The target was the bacterial anti-sigma F factor antagonist.

Target sequence: MKVKISYKGTILIASLEGELDHHSAQYVRQKIDSELMKSSNRDMILDFSKVSFMDSSGIGVVIGRYKNIQKLSGKLIIINLNNQVRRIFEMSGLLKIIPVYDNLEDAIKNVKGNKNAAYK

Starting nanobody, numbered sequentially along the chain: QVQLQESGGGLVQPGGSLRLSCAASGFPIDEFIMNWVRQAPGEGREWVSSISLVPDSTYYADSVKGRFTIARDNVKNTLYLLMDSLKSDDTAVYYCARGLGFVPGAMELYDSWGQGTQVTVSS

Here is the predicted structure of the unmutated complex.
Amino acid sequence: MKVKISYKGTILIASLEGELDHHSAQYVRQKIDSELMKSSNRDMILDFSKVSFMDSSGIGVVIGRYKNIQKLSGKLIIINLNNQVRRIFEMSGLLKIIPVYDNLEDAIKNVKGNKNAAYK
Amino acid sequence: QVQLQESGGGLVQPGGSLRLSCAASGFPIDEFIMNWVRQAPGEGREWVSSISLVPDSTYYADSVKGRFTIARDNVKNTLYLLMDSLKSDDTAVYYCARGLGFVPGAMELYDSWGQGTQVTVSS
């Protein structure tokens, strides 16, 4: 499991590569949380384009990061789910709560479209 | 390794109380819907209670509402079931289970189970 971190304005982008399971989940938690703590970012995009396998441990990683982003009053968005991973997200009910897009540009537009009266 | 281990079962008289514990390892219990399920002799598994973080809620089967309380301790990574006003119908093996998502009672989505602890309610 590899985690590549990049930034766009207030958005932390975590690109996941490999298998997201109980063996890798703790590393992914630690890497993402450490990078979020180092910056003033309040929004997050999780990129699943290179995730070859995911089990229910991956759902826990997503829920934990969602809680962290909610505490910052930010948005968490998921991109690039393959059919197998999407099915796990559907069964979990996460798609009712977390926006999913098929590309980074649409995800960034959704974050920017978030209304924040105190911010603007 | 994901592991769940129940304890705290035993023999109790009707009207009595017990606290079951489920020690979890290999994952943070607050990232999952956590569940108690019971199985009486000769019966199928019956969902008892669930607790989730997102949404932050507790859920109970109608047969135990008002008598049982589900709780968790995230520091100890432990799930509890506080059982009051026990009846003979509560006699069962009680299992702790980790669930996927937000749907309480969806036992087909439970991916990790403990070994169970016996609760016997007998006069």

All structures and binding effects described here were predicted by computation, and none was measured in a laboratory.

## Variant 1

L53F in the binder's CDR2, with R98Q and G101L in CDR3, scored below the starting design, which remained the template. L53 had rested against target K67, R98 had hydrogen-bonded to target S56, and G101 had grazed target S92. The variant could not be placed reliably, so its contacts were unknown.

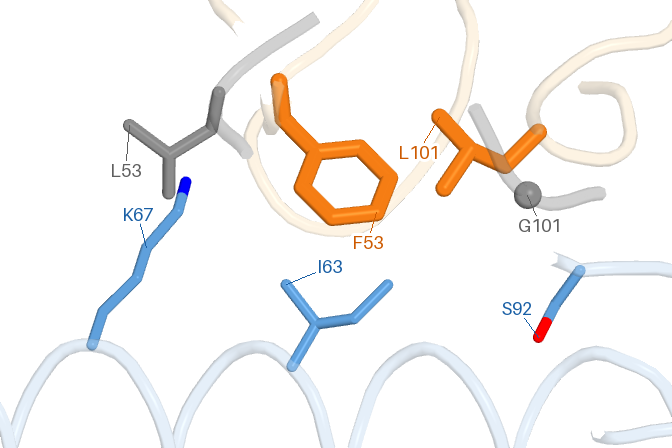
L53F and G101L are shown near target I63, K67 and S92, with old side chains in gray, new ones in orange and target residues in blue. Here and below, any dashes link polar atoms that lie close in one sampled model; the text goes by what most predictions agree on, which may be fewer bonds.

## Variant 2

P28D, L53Q and D111S brought a predicted loss. In the template, P28 lay against target R29, L53 met target K67, and D111 hydrogen-bonded to target S56. An aspartate near an arginine could in principle form a salt bridge, but no dependable binding mode emerged to support one.

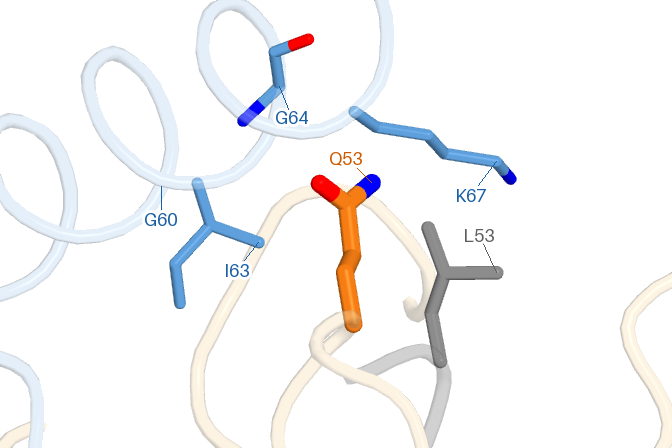
L53Q is shown beside target G60, I63, G64 and K67.

## Variant 3

Combining E31K, L100M and L109I scored below the template and left the complex uncertain. E31 had formed salt bridges with target R29 and R65, so a lysine there probably faced repulsion. The other swaps may also have contributed, since L100 had contacted target S56, I59 and S92, and L109 had brushed target M91.

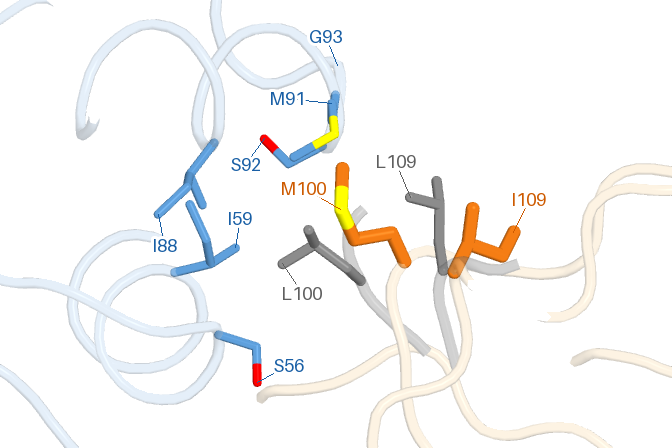
L100M and L109I are overlaid on the template's pose near target S56, I59, M91 and S92.

## Variant 4

With F32N, V54F and G101T, the design scored about level with the template, which was kept. N32 only skimmed target S56 and G60, where the phenylalanine had packed. F54 leaned on target K67 in place of the valine's hydrophobic partners, target I63, Y66 and I97.

T101 added a hydrogen bond to the backbone of target M91, and binder R98 moved its hydrogen bond from target S56 to S57. Target K67 gained a backbone hydrogen bond with binder D30 but also came near the like charge of binder R72. The new polar contacts may have offset the reduced packing.

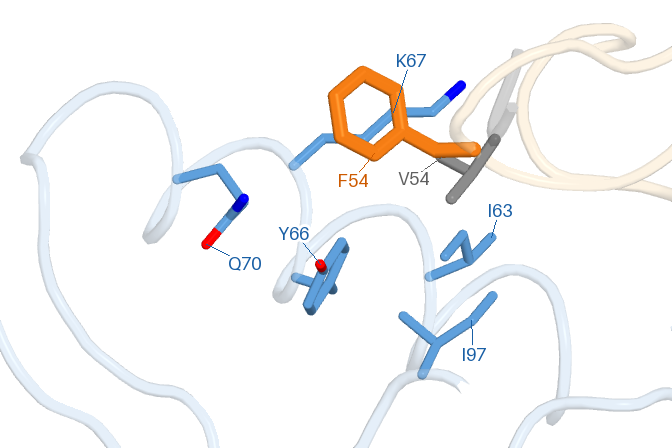
V54F is shown among target I63, Y66, K67 and I97.

## Variant 5

A predicted loss followed E31S, L53D and V54F, and the binder's placement was unresolved. Serine could not reproduce the salt bridges from E31 to target R29 and R65, which was one plausible cost. The CDR2 swaps also replaced side chains that had covered target I63, Y66, K67 and I97.

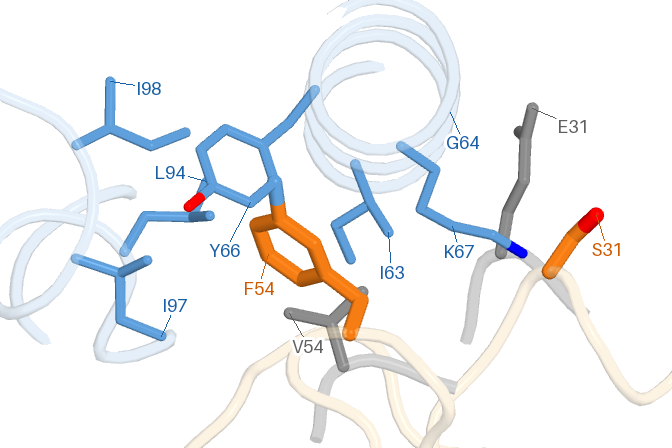
V54F and E31S are shown with target I63, G64, Y66, K67 and I97.

## Variant 6

The single swap L100I gave a large predicted gain and became the template. Leucine had contacted target S56, I59 and S92, whereas isoleucine settled against target I59 and M91. Isoleucine branches closer to the backbone, and that shape may have fitted this hydrophobic pair better. The gain came even though binder F32 lost its packing with target S56, as did binder V54 with target I63.

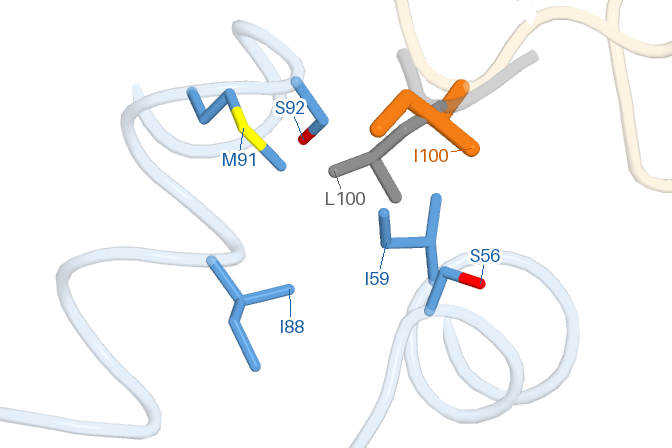
L100I is shown beside target S56, I59, M91 and S92.

## Variant 7

I29F, L53W and F102L scored below the new template. Binder position 29 made no lasting target contact before or after. W53 reached target I63 as well as K67. L102 had a backbone hydrogen bond with target S92 and stayed against L94 and I97, but lacked the phenylalanine's packing on I63 and G93. Binder V2 also left target H22, and binder V54 left target Y66. The bulky tryptophan may have displaced its neighbor, though its effect was not isolated.

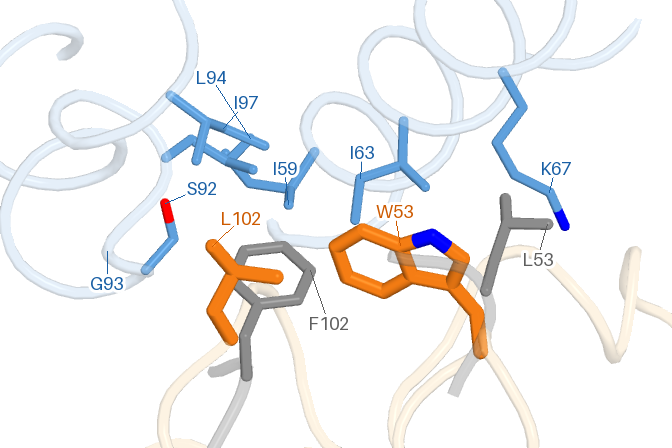
F102L and L53W are shown with target I63, K67, S92, L94 and I97.

## Variant 8

P28D, E31D and I100L produced a large predicted loss, with no trustworthy model of the complex. I100L undid the favorable swap beside target I59 and M91. E31D kept the charge but shortened its reach toward target R29 and R65, while P28D removed a ring that had rested on that same R29.

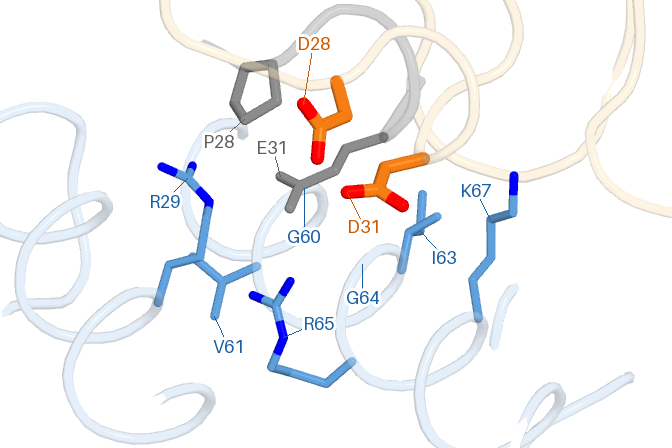
E31D and P28D are shown near target R29, G60, G64 and R65.

## Variant 9

F32M, R98D and G101S scored far below the template. F32 had covered target G60, where the lack of a side chain leaves room for a flat ring. R98D replaced a hydrogen-bond partner of target S56 with a short acid, and G101S restricted the loop near target S92. Without a reliable structure, the cause remained open.

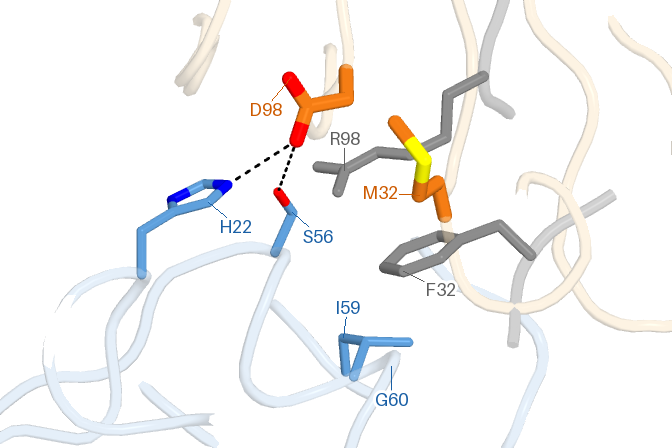
F32M and R98D are shown with target H22, S56, I59 and G60.

## Variant 10

The swaps P28D, E31D and F102L led to a large predicted loss and no settled binding mode. The CDR1 pair from variant 8 thus fared poorly even with I100 retained. This suggested trouble around target R29 and R65, although removing the F102 ring from target I63 and its neighbors could also have mattered.

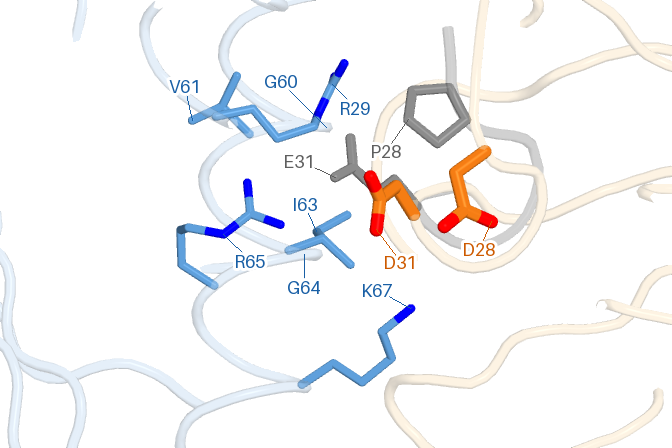
E31D and P28D are drawn alongside target R29, V61, G64 and R65.

## Variant 11

Together, R98H, G101L and F102H scored far below the template, and their contacts could not be assigned. Histidine at 98 may have been too short to reach target S56. At 102 it offered a more polar ring to hydrophobic target I63, L94 and I97, while leucine at 101 added bulk near target S92.

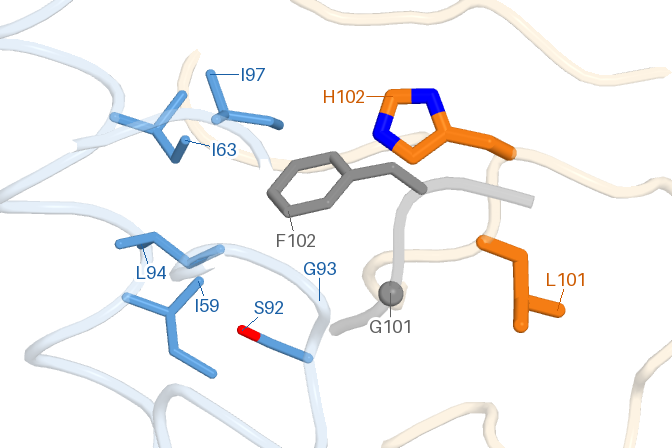
F102H and G101L are overlaid on the template's pose beside target I63, S92, L94 and I97.

## Variant 12

I33L, L53G and F102L yielded a large predicted gain, and all three were carried forward. Position 33 had no steady target contact in either form. G53 only grazed target K67, and binder V2 lost touch with target H22. L102 made a backbone-to-backbone hydrogen bond with target S92 and lay against G93 and I97.

These sparser contacts did not explain the gain. Since F102L had also appeared in two losing variants, reduced bulk at 53 or altered internal packing at 33 may have made the difference.

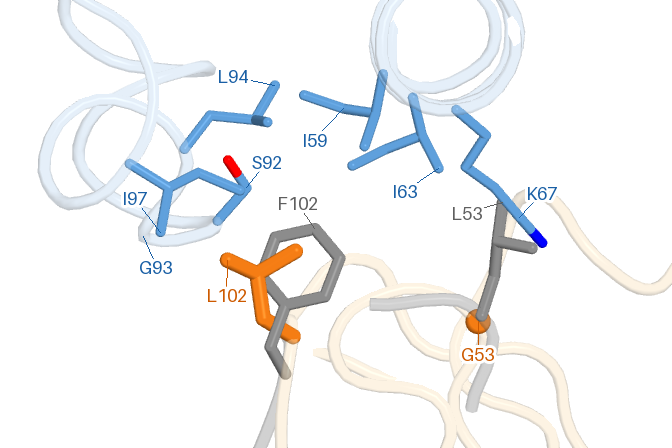
F102L and L53G are shown with target K67, S92, G93 and I97.

## Variant 13

A large predicted loss accompanied F27L, E31L and I100V, and the binder found no convincing placement. F27 had only brushed target R29. Leucine at 31 could not pair with the charges of target R29 and R65, and valine at 100 kept isoleucine's branching but offered less surface to target I59. Either change could have been costly.

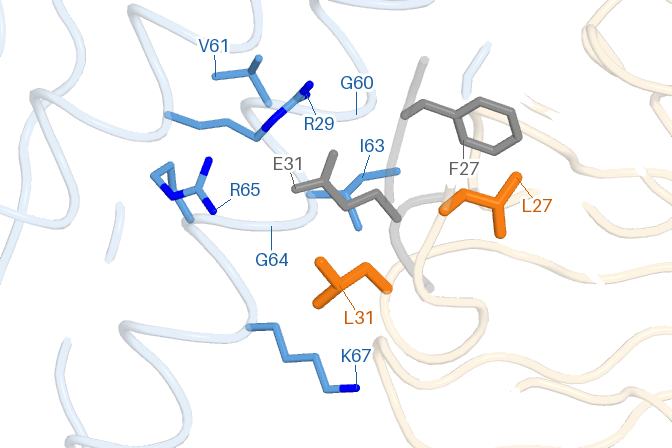
E31L and F27L are shown near target R29, G60, G64 and R65.

## Variant 14

G53A, P55F and A106P scored above the template and replaced it. A53 formed a backbone hydrogen bond with target K67, while binder V54 ceased to pack on that lysine. F55 lightly touched target I97, and position 106 still made no steady contact.

Elsewhere, binder F32 gained packing on target S57, as did binder I100 and D111 on target S56. Alanine and proline both restrict backbone motion, so the swaps may have steadied the loops in a closer fit.

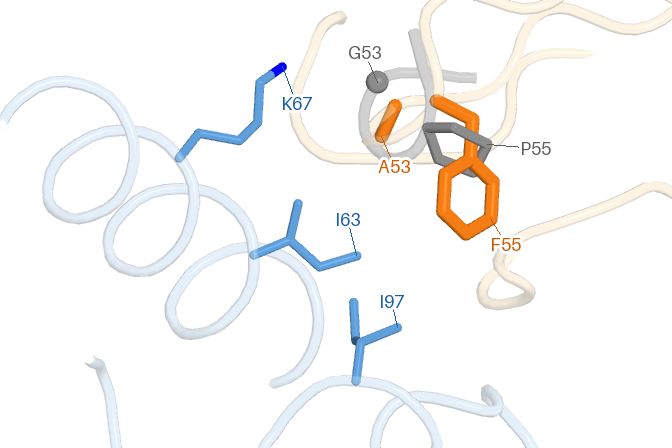
G53A and P55F are shown beside target I63, K67 and I97.

## Variant 15

F27E, A53D and D111S gave a large predicted loss. E27 gained a salt bridge with target R29 and a hydrogen bond to S57, and D53 formed a salt bridge with target K67. However, S111 gave up the aspartate's hydrogen bond and packing with target S56.

Binder E31, F32 and V54 also lost packing on target R29, S57 and I63, respectively, although binder V54 picked up target K67 and binder L102 reached target I63. The added charge pairs apparently could not make up for the disturbed contacts.

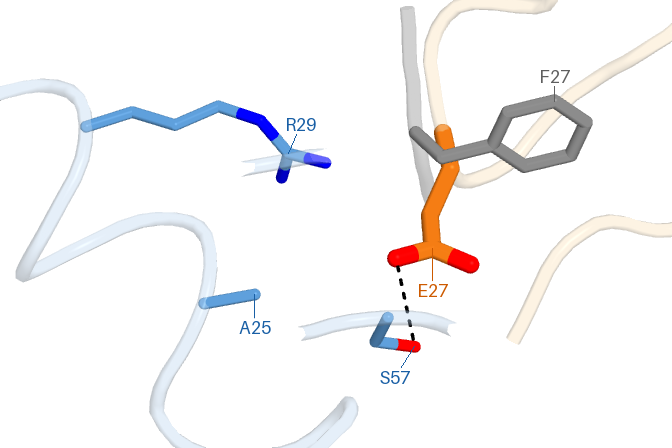
F27E is shown with target A25, R29 and S57.

## Variant 16

E31K, F32L and L102I scored far below the template, with no reliable complex. Lysine again put a positive charge at the position facing target R29 and R65, a likely penalty. F32L removed the ring covering target S56, S57 and G60, and L102I changed the branching beside the backbone hydrogen bond to target S92.

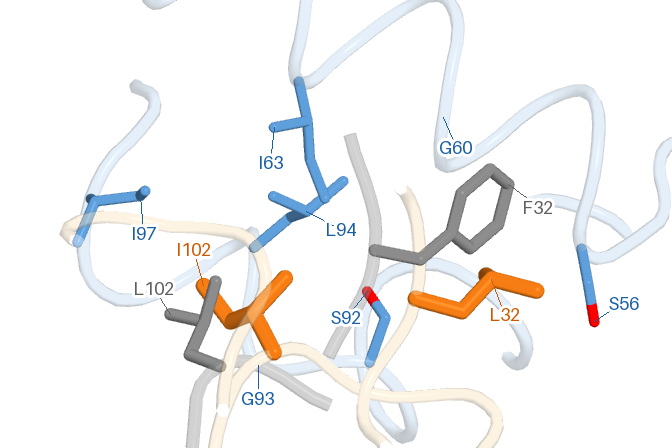
L102I and F32L are shown with target S56, G60, S92, G93 and I97.

## What the predictions favored

Variant 14 was the best design and scored far above the start. It carried I33L, L53A, P55F, L100I, F102L and A106P.

Final sequence: QVQLQESGGGLVQPGGSLRLSCAASGFPIDEFLMNWVRQAPGEGREWVSSISAVFDSTYYADSVKGRFTIARDNVKNTLYLLMDSLKSDDTAVYYCARGIGLVPGPMELYDSWGQGTQVTVSS

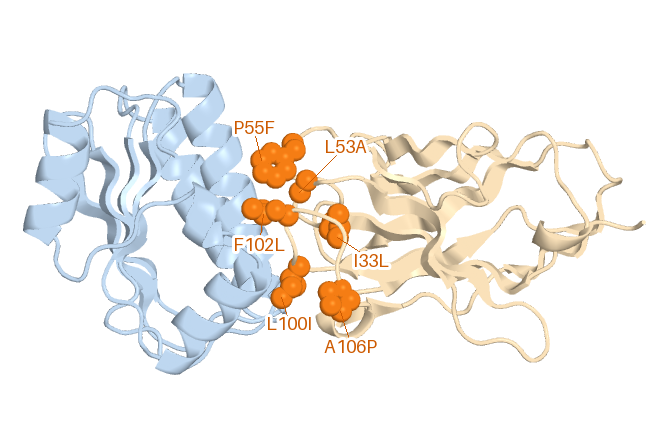
The whole final complex is shown with the target in pale blue, the binder in pale orange and side chains that differ from the start as orange spheres.

The predictions favored hydrophobic CDR3 side chains of a suitable shape. Isoleucine at binder position 100, against target I59, had the clearest support because it was tested alone. Position 102 accepted leucine or phenylalanine beside target G93 and I97, with a backbone hydrogen bond to target S92. Binder R98 and D111 supplied hydrogen bonds to target S56, and every variant replacing either scored lower.

In CDR1, the favored arrangement paired E31 with target R29 and R65, and D30 with target K67. Binder P28 rested on target R29 and binder F32 over target G60, although one combination tolerated losing the aromatic ring. In CDR2, the best designs had glycine or alanine at 53, with V54 covering target I63, Y66 and I97.

The predictions argued against replacing binder E31, even with aspartate, and against aspartate at 28 or bulky or acidic residues at 53. These cautions came from combined swaps, so each remained an inference. Extra salt bridges brought no predicted benefit when existing packing and hydrogen bonding were lost alongside them.